# Pairing a minibinder with a strand of a heptose phosphatase

Let's begin with a tyrosine. It sits in a strand of our target, flanked by helices, and offers a partner both an aromatic ring to lean on and a backbone to hydrogen bond with. The target is D,D-heptose 1,7-bisphosphate phosphatase from the unclassified Parcubacteria group, and our sequence may cover just one domain of it.

Here is the target: MAKEEKMRVVFLDRDGTIIADRHSLHRIEQVDLLPGAVDGLRTLAGMGLALVVATNQSGVAHGKFTEDDVRKVHEYLRTIVAEQGVHFRAFLYCPHHPEGSVPEYALICECRKPASDMAKQAETFLGEIDYANSWSIGDKPTDVEFGQKLGMKTALIRSEYWTAPPDPKPDLIVNSLLEAAQKIRTRAT

And here is our starting minibinder, 63 residues long: MLELIEEPSENTKIYRTKSGYIIEERKRPDGSFQYVVYHQKESAKTIIFLDSEEEFEEFLRKI

Predicted complex (target, then binder):
Amino acid sequence: MAKEEKMRVVFLDRDGTIIADRHSLHRIEQVDLLPGAVDGLRTLAGMGLALVVATNQSGVAHGKFTEDDVRKVHEYLRTIVAEQGVHFRAFLYCPHHPEGSVPEYALICECRKPASDMAKQAETFLGEIDYANSWSIGDKPTDVEFGQKLGMKTALIRSEYWTAPPDPKPDLIVNSLLEAAQKIRTRAT
Amino acid sequence: MLELIEEPSENTKIYRTKSGYIIEERKRPDGSFQYVVYHQKESAKTIIFLDSEEEFEEFLRKI
């Protein structure tokens, strides 16, 4: 009788990883897929990794946009990548920030990366996660810290948010999601 | 067990599960359904898109 296999997951930052970072992106017209994003996602999914978006959306706490805006952007992103054969298992986001101007969201939480609750929330619908064979991919040092706290492997995309050498040190430094996916695939073979 | 908690339109129903998920059932013009799943009892917000009754039933079996 086969033992239930743990789920291997890629936790993906949204802005600067899948789509161009627009700083307070909140409208579907602002959504631009980065070069290689779809091919990278397809490659990761082809390896049997579940694709989960995990993004800090502090603009909600700062009153720059609403959770409804976030949902519309995520529905649009889901739609445009699905046209190319890519399916996300879920979109997870944190709407909080302790310095926010909207009282409902102006709090210290456990879901703002690098805190771990977005991953723990994913367990409720994915089941047990094989963190040692899962990845965190993003363009910010907090994406690396998020992954490492959970025992995941980490890929850090070059961006304006850090300078070499990155701290904490990721398993991979790459220029795109496609490069990350290719290197992850090579390590698995 | 789903609890109907709101019916914003003839094509949209909102349910709550015992585990704390909110389910938006959307009826398409062809009579098929899409389900959007939210989890609002945790600090992290969850959005899952399920495009058929079969996907929704599988989701319910897991939670």

Every structure and every effect on binding that I describe is computed, and none is measured in a laboratory.

That tyrosine is the target's Y93. The binder's fifth strand, positions 44 to 49, lies alongside it, pairing backbone to backbone with Y93 and F91. Every substitution is in the binder, and the target residues I mention are all numbered 67 or higher. Each step is compared with the current lead, meaning the best design so far.

## F to I at position 49

Once F to I at position 49 is introduced, the binder is predicted to bind more weakly. At this end of the pairing strand, phenylalanine lies against the target's H74, E75, R78 and F91. Isoleucine keeps only E75 and R78, which suggests that it takes a broad ring to reach the aromatic neighbours. We keep phenylalanine.

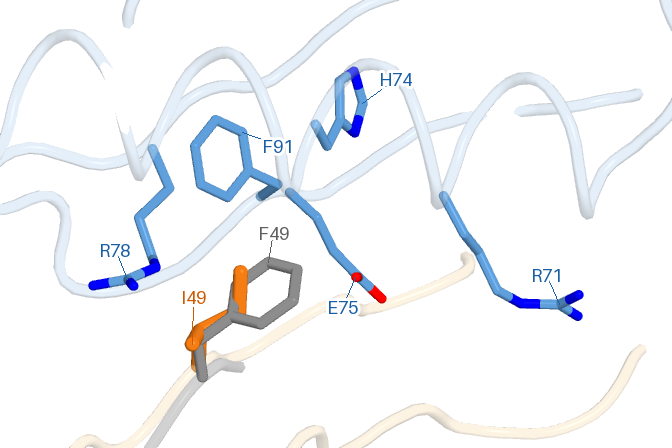
F to I at position 49 near the target's H74, E75, R78 and F91, with the old side chain gray, the new one orange and target residues blue. Throughout, dashed lines are the polar contacts of just the one model drawn; the description keeps to bonds found in a majority of the models.

## T to F at position 46

The variant with T to F at position 46 is a weaker predicted binder than the current lead. In mid-strand, threonine touches the target's L92 and F125 and hydrogen bonds to Q121. Phenylalanine keeps the nonpolar contacts but loses that bond, and nearby contacts rearrange. The ring may be too bulky for this partly polar spot, so threonine stays.

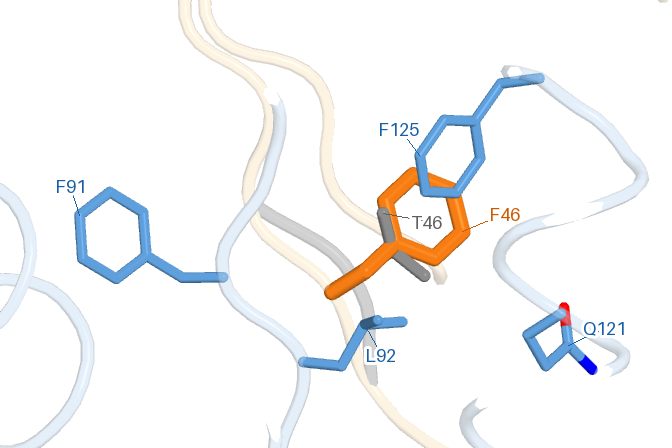
T to F at position 46, with the target's L92, Q121 and F125.

## I to A at position 47

The binder is changed by I to A at position 47. What follows is a large predicted impairment. Isoleucine rests on the target's R71 and Y93 while its backbone pairs with F91. With alanine, no reliable bound arrangement emerges, so I can only infer that the side chain helps seat the strand. We leave this one behind.

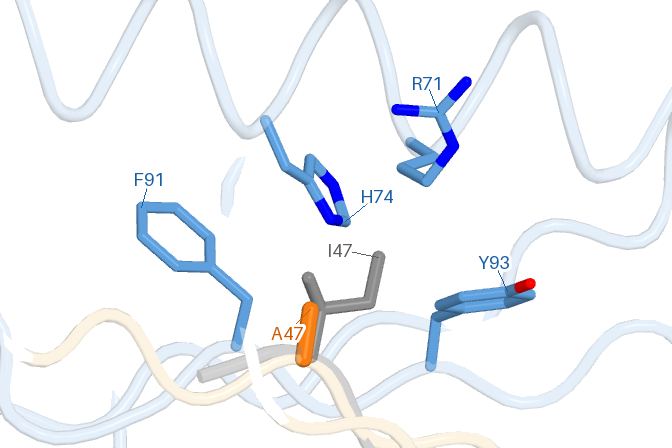
I to A at position 47, with the target's R71, F91 and Y93.

## K to R at position 45

Modelled binding after K to R at position 45 is better than that of the current lead, and we carry arginine forward. Both residues lie against the target's E67, Y93 and P95, form a salt bridge with E67, and pair their backbone with Y93. Elsewhere, the binder's H39 leaves Q121 and its S43 loses a hydrogen bond to D117. These contacts don't explain the gain, though arginine's flat, charged tip might suit an acid beside an aromatic ring.

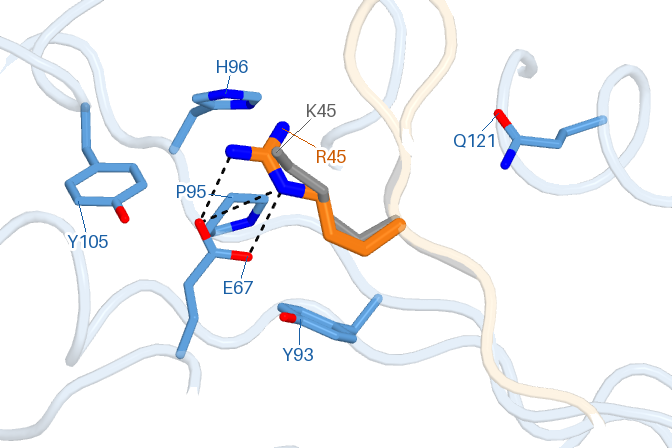
K to R at position 45, with the target's E67, Y93, P95 and H96.

## S to G at position 43

Here we examine S to G at position 43. Binding is predicted to be enhanced, so glycine joins the current lead. In the loop just before the pairing strand, serine sits against the target's C111, whereas glycine merely grazes P95, H96, C111 and D117. With no firm new contact to credit, my guess is that glycine's backbone freedom lets the loop turn more comfortably.

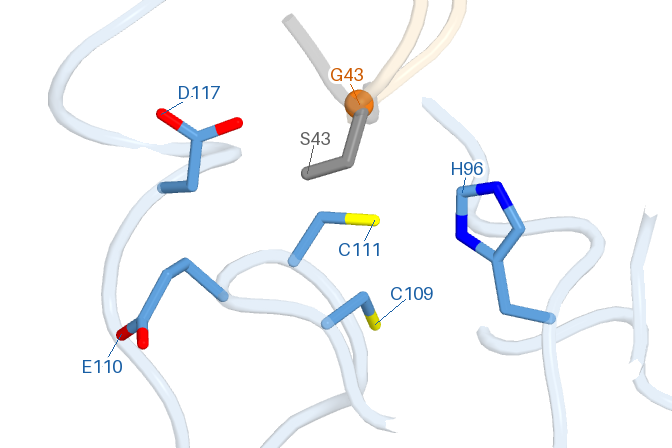
S to G at position 43, with the target's H96, C111 and D117.

## T to I at position 46

Now look at T to I at position 46. The prediction is reduced binding. Isoleucine is branched like threonine and touches the target's L92, Q121 and F125, but it has no hydroxyl to bond with Q121. The binder's A44 also loses its contact with C111 and its backbone bond to Q121. Both larger, greasier replacements fall short, apparently favoring the compact threonine, which we retain.

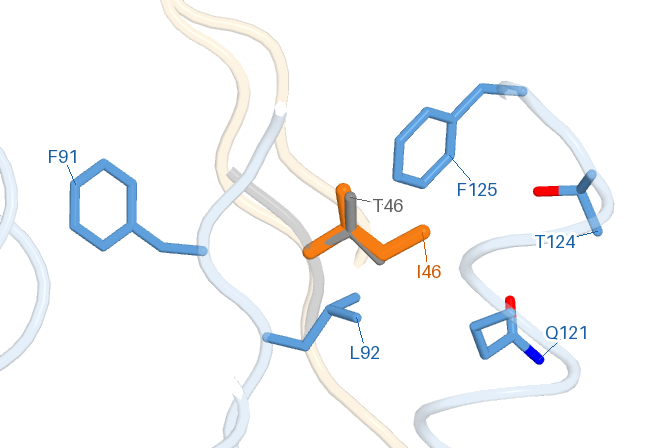
T to I at position 46, with the target's L92, Q121 and F125.

## I to A at position 47

Once I to A at position 47 is introduced into the updated lead, we get a far weaker predicted binder. This time there is a structure to read. The backbone bond with the target's F91 survives, but the packing against R71 goes, and the binder's I48 comes away from A90. Backbone pairing seems to need side-chain support, so isoleucine remains.

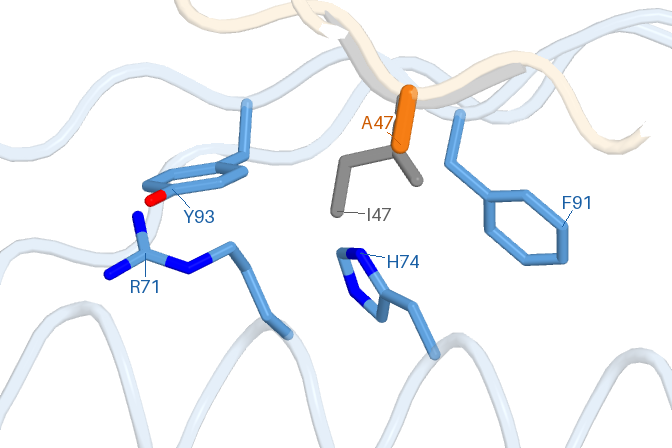
I to A at position 47, with the target's R71, H74 and F91.

## R to Y at position 45

The variant with R to Y at position 45 is computed to bind far more weakly than the current lead. Tyrosine still touches the target's E67, Y93 and P95, keeps the backbone pairing and even reaches H96. But the salt bridge with E67 disappears, and the binder's A44 loses contacts next door. Lysine and arginine both supply positive charge, which is probably what the ring cannot replace. Arginine stays.

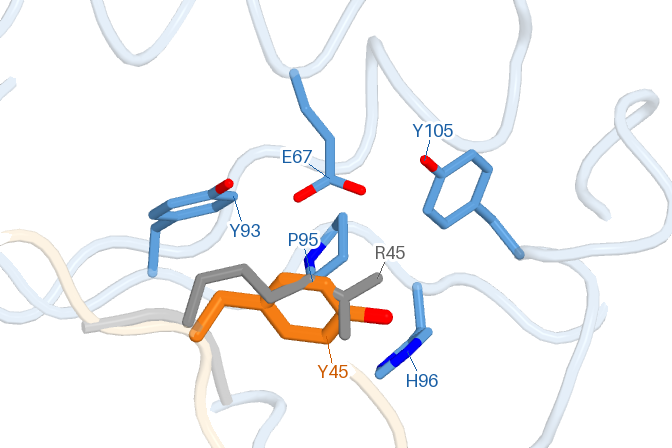
R to Y at position 45, with the target's E67, Y93, P95 and H96.

## A to V at position 44

We change the binder by A to V at position 44. What follows in the model is enhanced binding, and valine enters the current lead. At the start of the pairing strand, alanine touches the target's C111, M118 and Q121. Valine keeps these and adds L92 and D117. Filling this partly greasy hollow seems to outweigh losing a backbone bond to Q121 and bringing the binder's acidic E42 near D117.

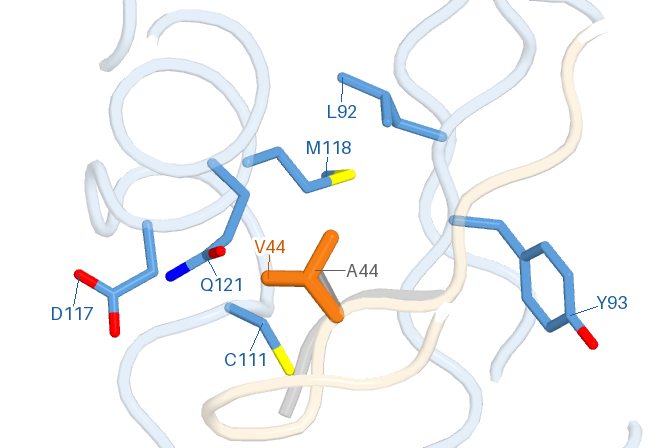
A to V at position 44, with the target's L92, C111, D117, M118 and Q121.

## K to E at position 41

Predicted binding after K to E at position 41 is on par with that of the current lead. From the fourth strand, either residue rests against the target's Q121. That partner is neutral, which may be why reversing the charge matters so little. We stay with lysine.

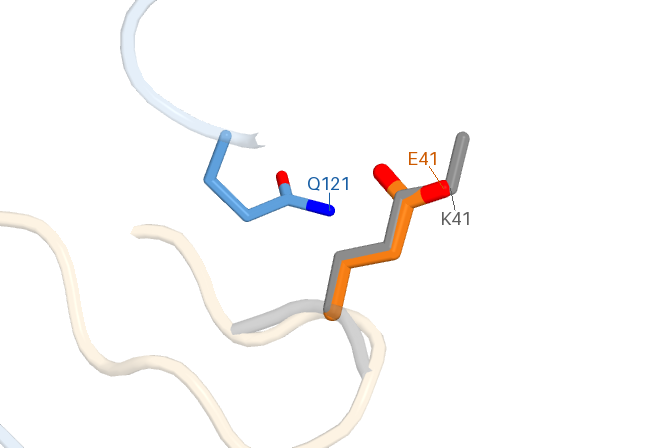
K to E at position 41, with the target's Q121.

## F to I at position 49

Here F to I at position 49 is examined in the present background. Computed binding is diminished. Phenylalanine now touches the target's E75, R78 and F91, and isoleucine gives up F91. That loss is common to both attempts, pointing to the value of contact between the rings. Phenylalanine is retained.

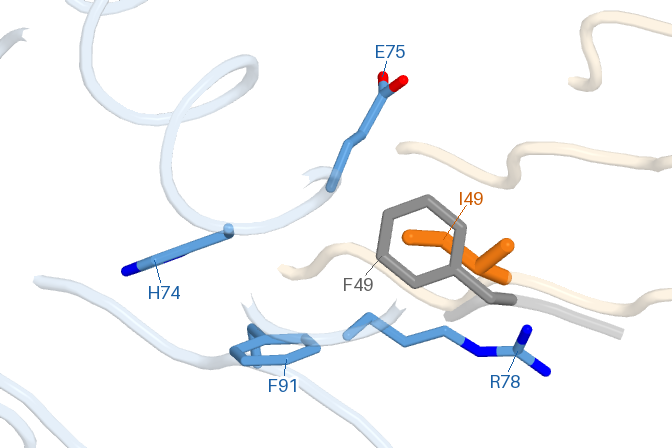
F to I at position 49, with the target's E75, R78 and F91.

## Y to W at position 21

Next, look at Y to W at position 21. The prediction is little change in binding. On the third strand, tyrosine hydrogen bonds to the target's T124, while tryptophan leans on F125 instead. A polar contact is traded for a nonpolar one, apparently at about equal value, and we keep tyrosine.

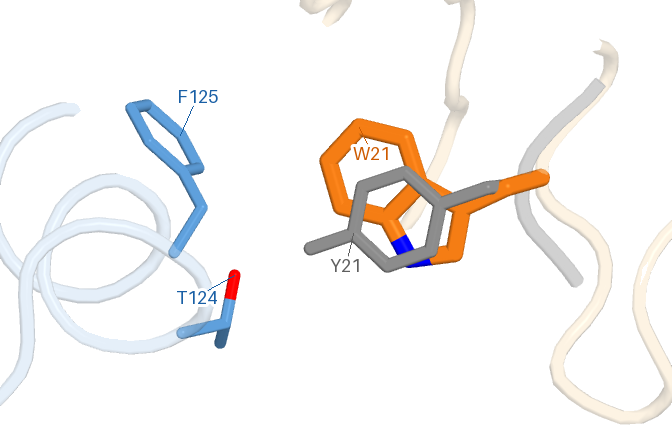
Y to W at position 21, with the target's T124 and F125.

## V to S at position 44

Once V to S at position 44 is introduced, the modelled binding becomes weaker. Serine stays against the target's C111 and gains a hydrogen bond to D117, but abandons valine's packing with L92, M118 and Q121. The polar bond seems poor compensation for an underfilled hollow, so valine holds its place.

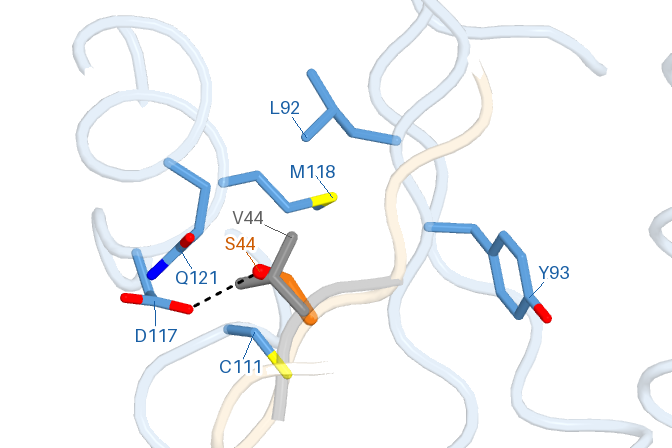
V to S at position 44, with the target's L92, C111, D117 and M118.

## I to V at position 48

The variant with I to V at position 48 is much the same as the current lead in predicted binding. Both branched residues sit on the pairing strand against the target's A90 and F125, so isoleucine's extra carbon looks dispensable. The lead is unchanged.

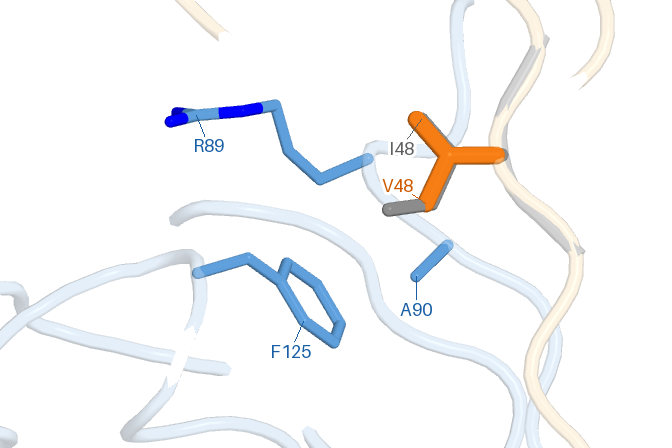
I to V at position 48, with the target's A90 and F125.

## E to G at position 42

The binder is changed by E to G at position 42. No net effect on binding is predicted. This loop glutamate lies near the target's D117, another acid, whereas glycine only brushes C111 and D117. You might expect removing the repulsion to help, but perhaps water already screens it. Glutamate remains.

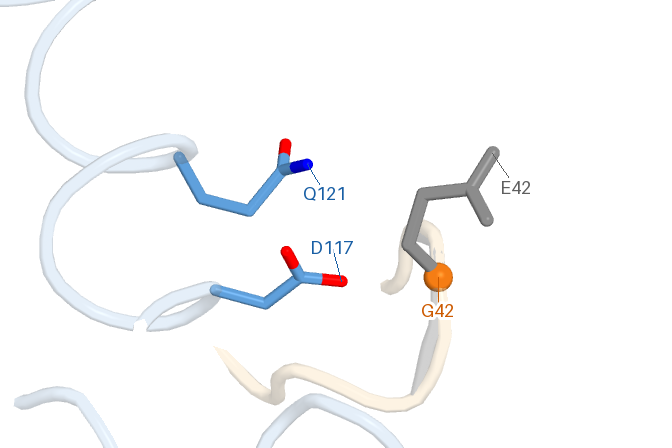
E to G at position 42, with the target's D117 and Q121.

## S to T at position 32

Computed binding after S to T at position 32 is about level with the current lead. At this spot on the fourth strand, neither residue makes lasting contact with the target, so an added methyl has little to act on. We keep serine.

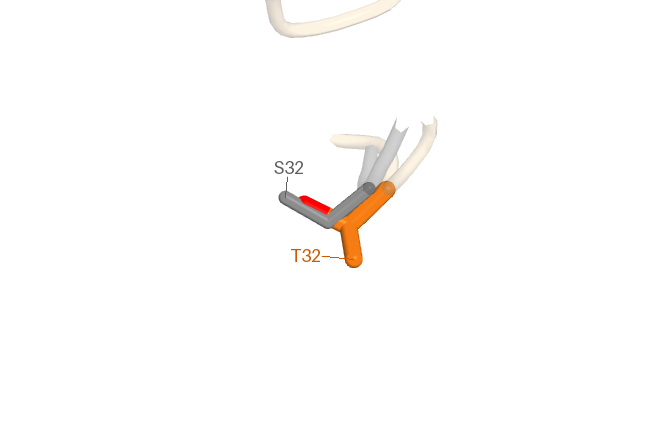
S to T at position 32, with no target residue near enough to draw.

## V to Y at position 44

Here we examine V to Y at position 44. Binding is predicted to be greatly diminished. Tyrosine touches the target's D117 and Q121 but loses L92, C111 and M118. The binder's I48 also leaves A90, although its T46 regains a hydrogen bond to Q121. Taken with alanine and serine, this suggests a hollow that rewards modest nonpolar bulk but cannot hold a ring. Valine stays.

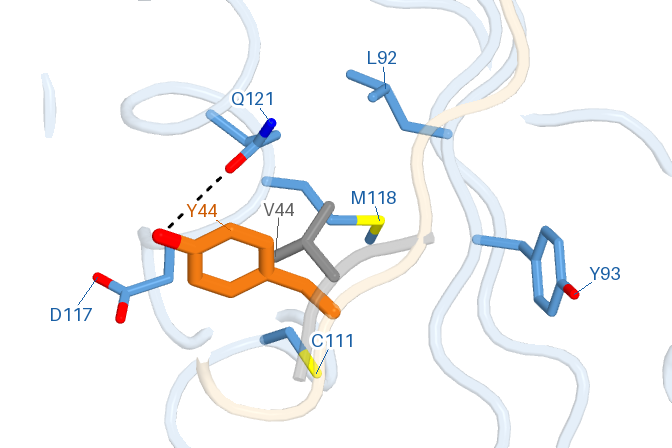
V to Y at position 44, with the target's L92, C111, D117, M118 and Q121.

## F to K at position 59

Now look at F to K at position 59. The prediction is reduced binding. From the binder's helix, phenylalanine presses against the target's F125, which lysine scarcely reaches. A charged side chain is probably a poor partner for that ring, and the substitution may also loosen the binder's own packing. We keep phenylalanine.

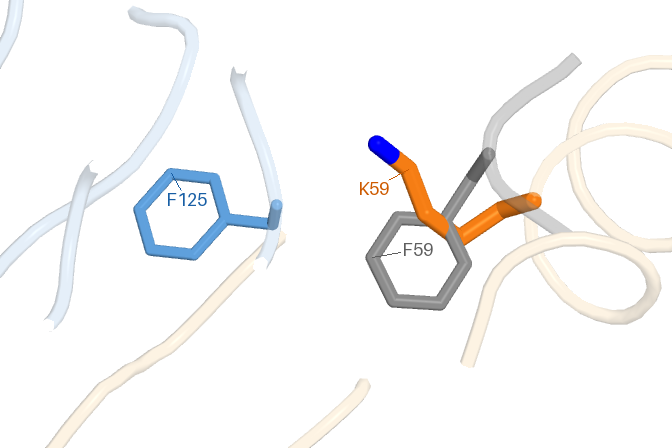
F to K at position 59, with the target's F125.

## What this target wants

Our best design carries K to R at position 45, S to G at position 43 and A to V at position 44. It is predicted to bind far better than the starting design, with a confidently modelled interface.

Here is its sequence: MLELIEEPSENTKIYRTKSGYIIEERKRPDGSFQYVVYHQKEGVRTIIFLDSEEEFEEFLRKI

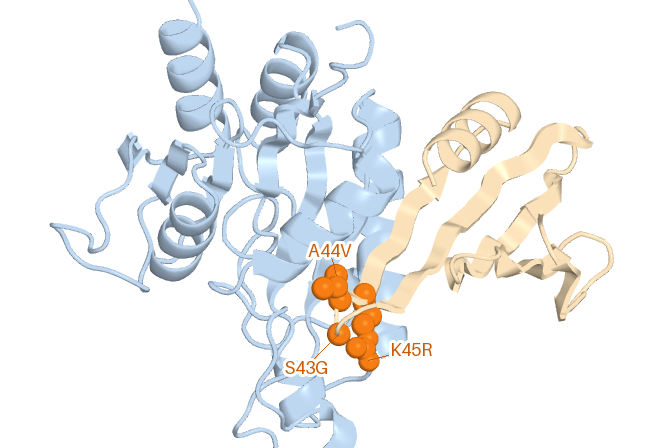
The final complex, with the target pale blue, the binder pale orange and side chains that differ from the start as orange spheres.

The predictions favor a binder strand paired with the target's F91 and Y93, entered through a glycine at position 43. Along that strand, they favor a small, branched, nonpolar side chain at 44, against the target's L92, C111 and M118, and a positive charge at 45, preferably arginine, facing E67. They prefer compact threonine at 46, isoleucine's bulk at 47 against R71, and an aromatic ring at 49 against F91. The target's F125 is well served by isoleucine or valine at 48 and phenylalanine at 59.

Binder positions 21, 32, 41 and 42 tolerate the substitutions tried. The modelled salt bridges from the binder's R26 and D51 to the target's E75 and R78 remain untested.

Above all, the predictions warn against a large ring at 44, trading the charge at 45 for a ring, and trimming 47 to alanine. They also discourage serine at 44, larger hydrophobic residues at 46, and giving up the rings at 49 and 59.